Minibinder variants against a Rhizophagus ubiquitin-like domain-containing protein

The site on this Rhizophagus ubiquitin-like domain-containing protein mixes hydrophobic side chains with acidic groups and exposed loop backbone. A binder has to cover the greasy parts without stripping water from polar groups and leaving them unpaired. All structures and outcomes here come from computation, and none has been checked at the bench.

Target sequence, possibly one domain of the protein: MDDNNITINCLIIPIGKLMNIPCIKVMQSITIGRSRGYSELKTAIQSRLGVPFNQIPLKICIIQVGSTIEREMDMHEDFIDIFDEEPKAEHFHFTVYPK

Starting minibinder, 94 residues: GKEEIIKEIKDRIKELEGIEGDEKVKEAVKEAKKLLNKMLEVLKKPKEERDIKILIDALIRFLIKFMHSKQEAVQKILERVHEILKLVFAFIQS

Mutations are always in the binder, and target residues are marked as such. Each variant is made from the working design, the best one up to that point.

I52V/D57V changes two helix 3 residues whose contacts are unknown, since the starting design cannot be placed reliably on the target. Computed binding goes down. The variant has no dependable placement either, so contacts offer no explanation.

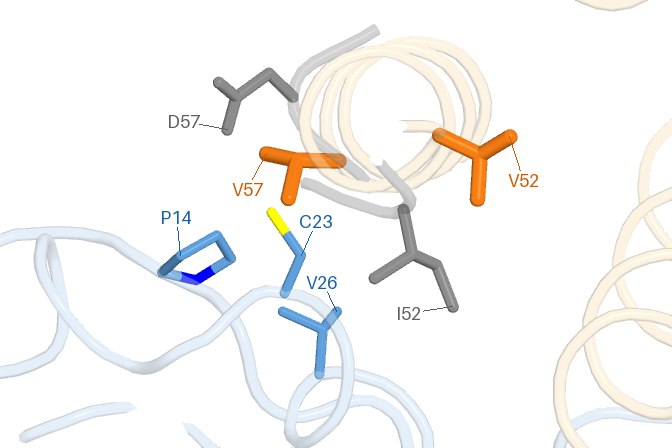
I52V/D57V near target P14, C23 and V26, with old side chains in gray, new ones in orange and target residues in blue. Dashes in these pictures mark polar contacts in a single prediction; only those that persist from model to model count as bonds in the text.

M67Y/Q93I alters a loop residue and a helix 4 residue, again without known partners. Computed binding stays about level. The binder's position remains uncertain, and the starting design is kept.

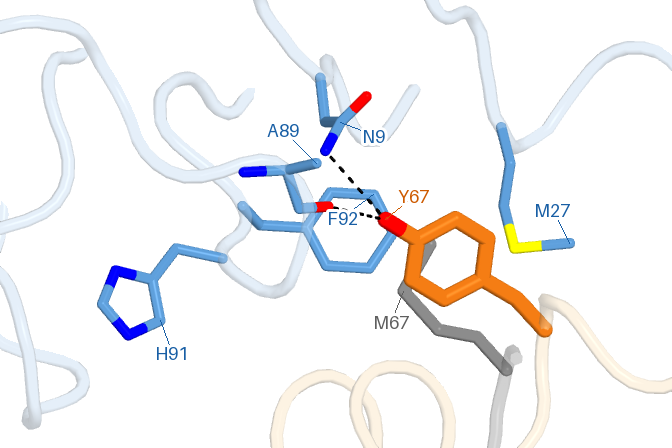
M67Y with target N9, M27, A89, H91 and F92.

R61K/I64S replaces two more helix 3 residues with unassigned contacts. Computed binding goes up, and this becomes the working design. A defined pose appears, with K61 against target T68 and S64 grazing target E90 and F92. Serine may fit there more easily than isoleucine, though either mutation could be responsible.

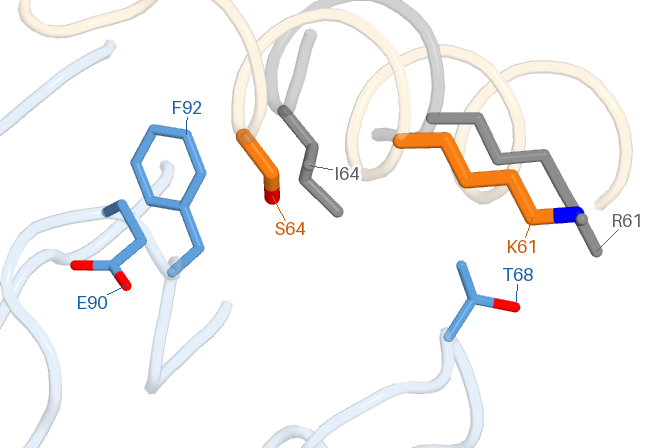
R61K/I64S with target T68, E90 and F92.

K53L/F89K replaces a lysine salt-bridged to target E70 and a helix 4 phenylalanine resting on target P14 and I15. Computed binding falls sharply. The pose becomes uncertain, plausibly because a charge pair is removed while a new charge faces a nonpolar stretch of loop.

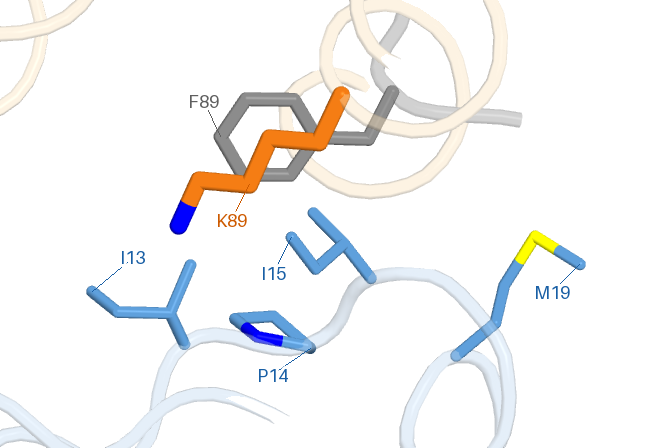
F89K with target I13, P14, I15 and M19.

E83V/K86I lies in helix 4, where E83 has no consistent partner and K86 touches target P14 and hydrogen-bonds to the backbone of target I21. The result is a large drop in computed binding. No reliable pose remains to explain it, although two beta-branched residues may weaken the helix.

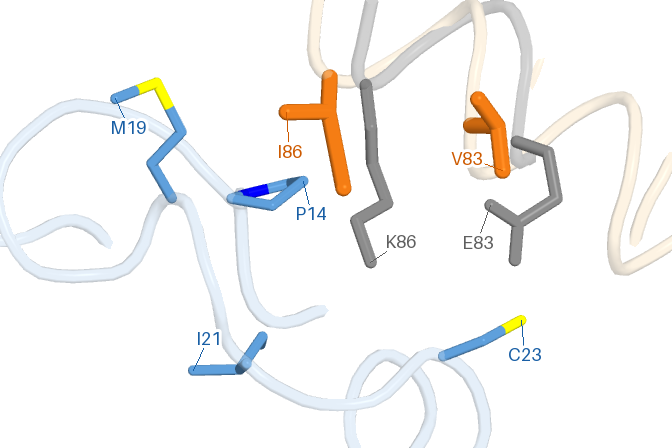
E83V/K86I with target P14, M19, I21 and C23.

I60R/L78Q changes an isoleucine lying against target T68 and T95 and a helix 4 leucine with no regular contact. Computed binding rises greatly, and both mutations are carried forward. R60 lies along target L11 and F92 and takes over the salt bridge to target E70 from K53, while Q78 only brushes target C23 and M27. S64, M67 and H82 gain packing on target F92, M27 and P14 respectively, and K61 leaves target T68. Arginine probably suits this spot because its stem covers nonpolar surface while its tip reaches the acid, but its effect is not isolated.

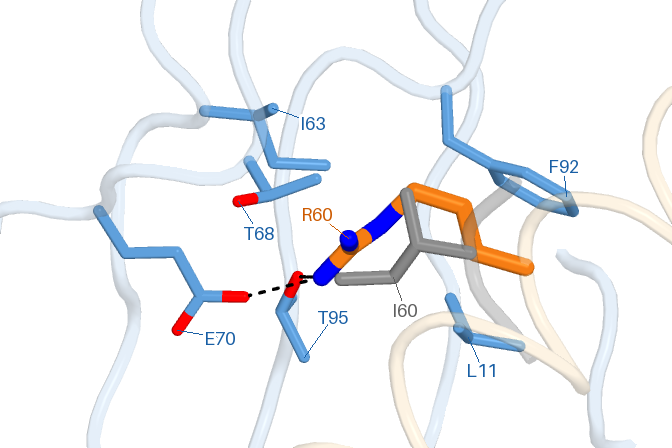
I60R with target L11, T68, E70, F92 and T95.

R60I/F89L takes that arginine away from target L11, F92 and E70 and shrinks the residue on target P14 and I15. Computed binding goes far down. I60 meets target I63 and T68, L89 keeps only target P14, and K53 pairs with target E70 again. Poorer coverage of both hydrophobic patches is a likely cause.

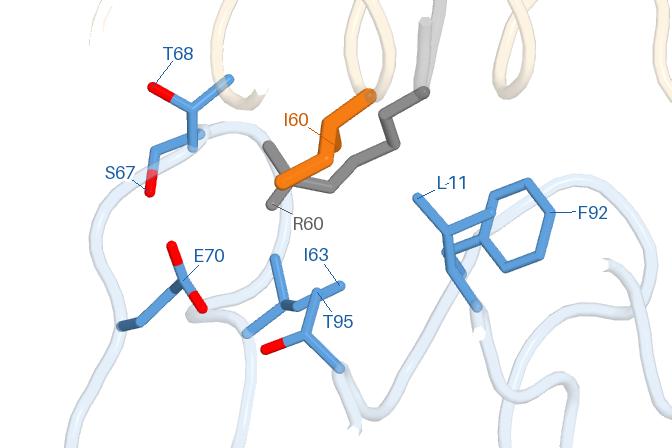
R60I with target L11, I63, T68, E70 and F92.

K53F/L63A changes two helix 3 residues: K53, now hydrogen-bonded to the backbone of target T68, and L63, seated on target M27 and F92. Computed binding drops steeply. F53 trades the hydrogen bond for contact with target Y97, and A63 keeps leucine's partners but presumably fills the space less well. On helix 4, E79 and H82 also lose contacts.

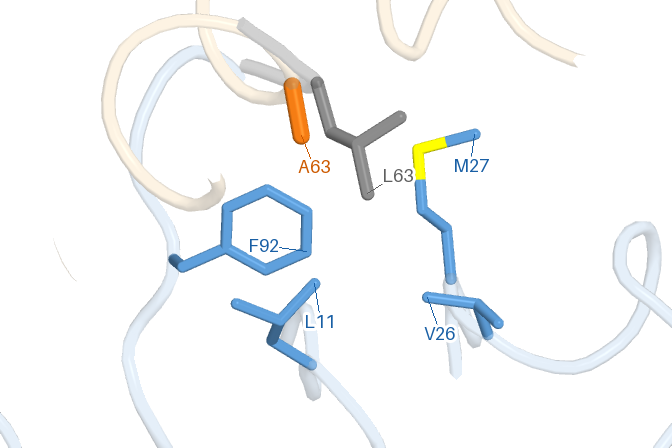
L63A with target L11, V26, M27 and F92.

L63S/S64N replaces the same leucine and the adjoining serine, which touches target F92. There is a large fall in computed binding. The binder has no clear placement, perhaps because two polar side chains are a poor match for target M27 and F92.

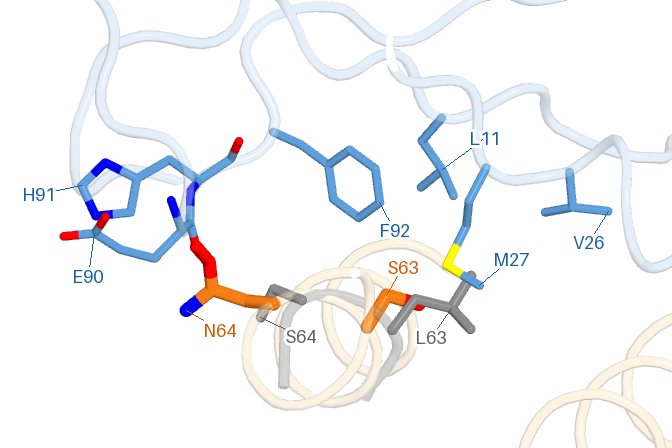
L63S/S64N with target L11, M27, H91 and F92.

I56V/E79R shortens a helix 3 isoleucine on target I13 and Y97 and reverses the charge of a glutamate on target C23. Computed binding is much lower. V56 keeps target I13 but no longer reaches target Y97, and R79 hardly meets target C23. Either loss of packing could matter.

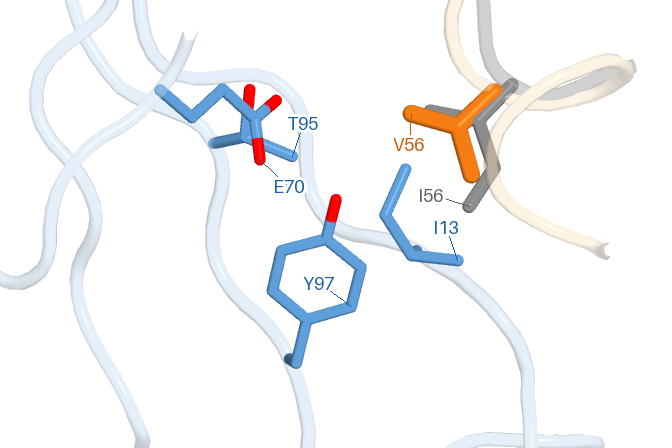
I56V with target I13, E70, T95 and Y97.

L63S/H82F changes the leucine on target M27 and F92, along with a histidine that touches target P14 and C23 and hydrogen-bonds to the backbone of target I21. Computed binding declines heavily. S63 retains leucine's partners, while F82 shifts to target C23, V26 and M27. The smaller side chain at 63 and phenylalanine's inability to make the hydrogen bond may both contribute.

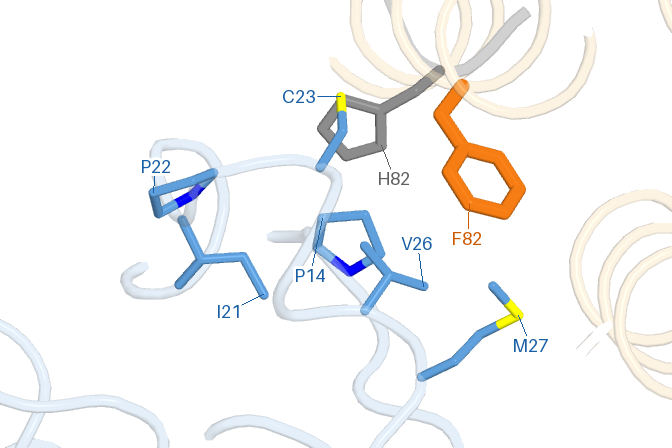
H82F with target P14, I21, C23, V26 and M27.

L63D/M67G replaces two residues that share target M27 and F92, with M67 also reaching target N9. Computed binding goes down a long way. The pose is no longer trustworthy. Burying aspartate against nonpolar groups is likely costly, and glycine has no side chain to cover them.

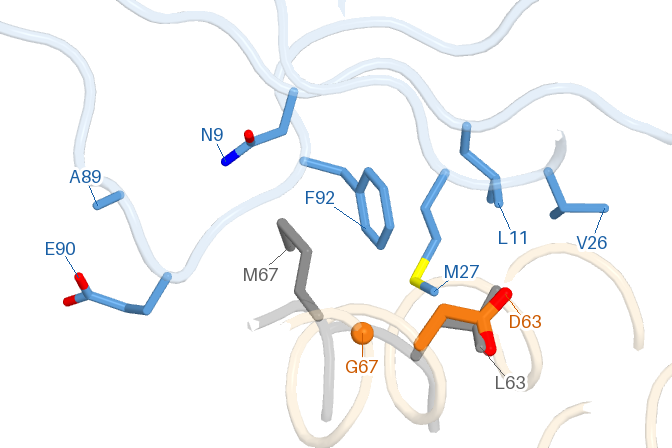
L63D/M67G with target N9, L11, M27 and F92.

K53L/L63F removes the lysine bonded to the backbone of target T68 and enlarges the residue on target M27 and F92. Computed binding falls by a wide margin. L53 finds no lasting partner, F63 adds target L11, and H82 slips off target P14. The ring may crowd the interface, or the lost hydrogen bond may outweigh the added contact.

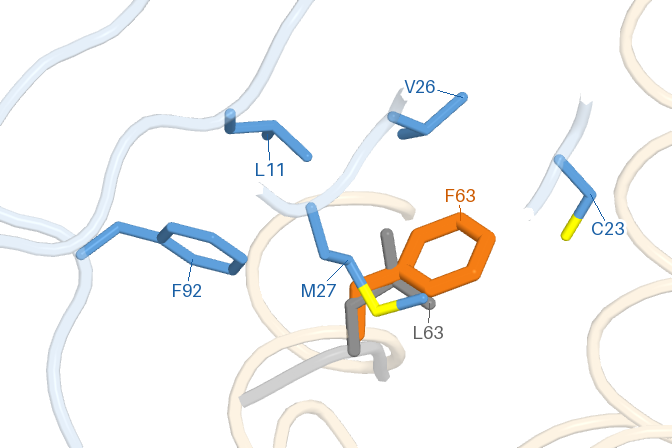
L63F with target L11, V26, M27 and F92.

R60Y/S64N changes both the arginine on target L11, F92 and E70 and the serine on target F92. A steep decline in computed binding follows. Y60 sits on target H91 and F92, N64 touches target H91, and K53 and H82 lose their hydrogen bonds to the target backbone. Tyrosine cannot replace the salt bridge, which may be part of the cost.

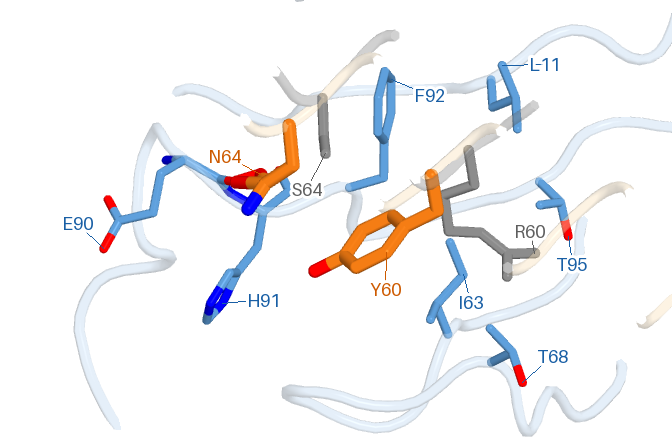
R60Y/S64N with target L11, T68, H91 and F92.

R60N/F89I substitutes the same arginine and the phenylalanine on target P14 and I15. Computed binding ends up far lower. No pose can be assigned with confidence, but the shorter side chains may fail to span their patches.

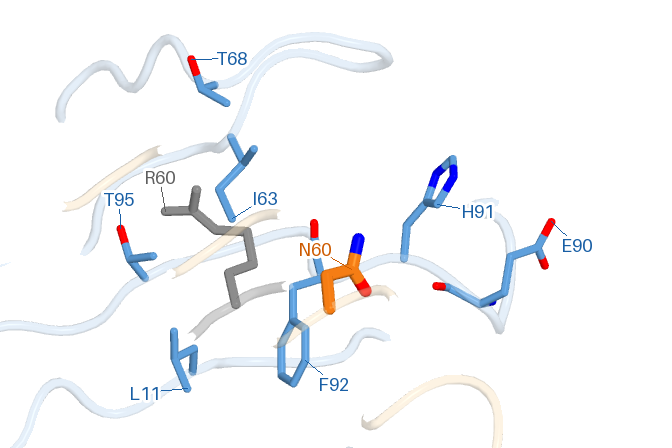
R60N with target L11, I63, T68 and F92.

R60I/Q78F again exchanges the arginine, together with the glutamine that skims target C23 and M27. Computed binding is essentially unchanged, so the working design stays. I60 returns to target T68 and T95, K53 regains target E70, and F78 covers target C23, V26 and M27. This variant differs from the much lower-ranked R61K/I64S design only in having phenylalanine for leucine at 78, so the ring's packing appears to provide an alternative to the R60 and Q78 pair.

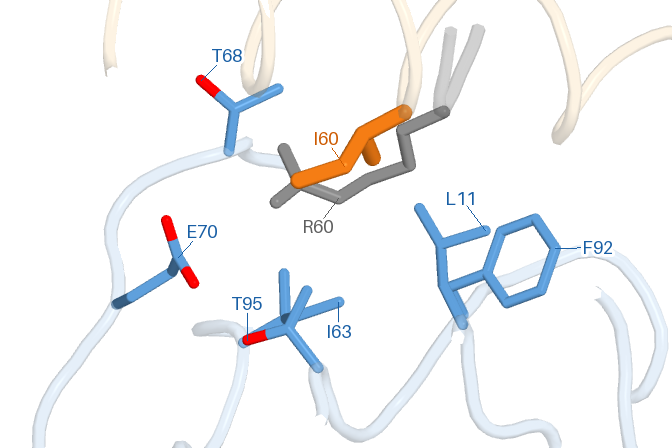
R60I with target L11, T68, E70, F92 and T95.

D57T/H82W alters an aspartate on target T68 and the histidine that contacts target P14, C23 and I21. Computed binding goes down sharply. T57 still touches target T68, while W82 covers target P14, C23 and V26 without the hydrogen bond to target I21. K53 and E79 lose contacts too, suggesting that the bulky ring may shift the binder.

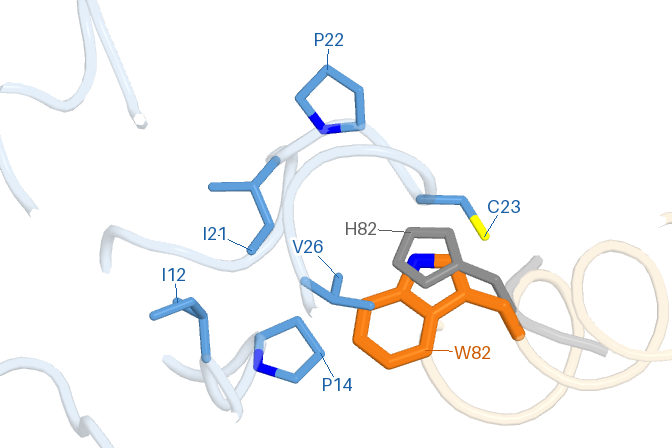
H82W with target P14, I21, C23 and V26.

K86V/Q93E changes two helix 4 residues, which in the working design rest on target M19 and I15 respectively. Computed binding goes up, and both mutations are kept. V86 touches target P14 as well as M19. E93 holds target I15 and adds a hydrogen bond to the backbone of target G16, while I52 also gains target I15. A closer fit around this loop probably explains the rise, though the two contributions cannot be separated.

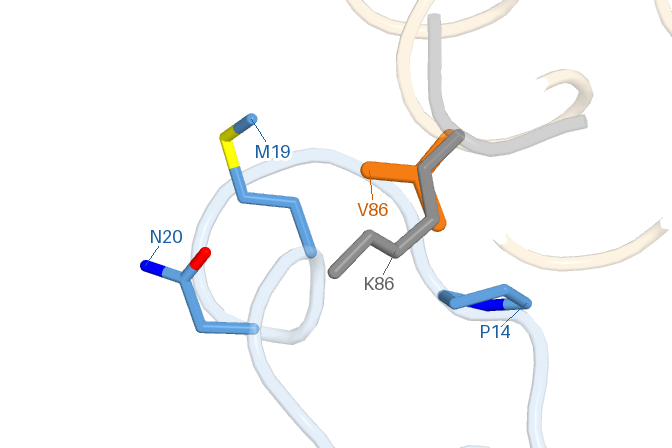
K86V with target P14, M19 and N20.

The best design overall carries I60R/R61K/I64S/L78Q/K86V/Q93E. Its computed binding is far above that of the start, and its interface is predicted with confidence.

Final sequence: GKEEIIKEIKDRIKELEGIEGDEKVKEAVKEAKKLLNKMLEVLKKPKEERDIKILIDALRKFLSKFMHSKQEAVQKIQERVHEILVLVFAFIES

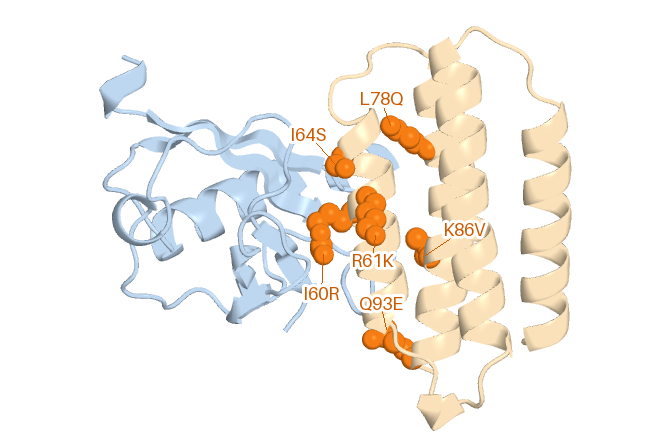
The final complex, with the target in pale blue, the binder in pale orange and side chains that differ from the start as orange spheres.

The predictions favor two helices that combine closely fitted hydrophobic side chains with a few polar anchors, though paired mutations leave most individual preferences as inferences. On helix 3, they favor isoleucine at 56 for target I13 and Y97, arginine at 60 for target L11, F92 and E70, and leucine at 63 for target M27 and F92. A small serine at 64 and the loop methionine at 67 complete that patch, and lysine at 53 bonds to the backbone of target T68.

On helix 4, they favor histidine at 82 for both packing and a hydrogen bond to target I21, phenylalanine at 89 across target I13, P14 and I15, and valine at 86 with glutamate at 93 along the same loop. Phenylalanine at 78 is a useful option alongside isoleucine at 60. The predictions argue against shrinking 56 or 89, putting charge at 63 or 89, using small, polar or aromatic residues at 63, placing larger rings at 82, and removing the arginine at 60 without added packing elsewhere.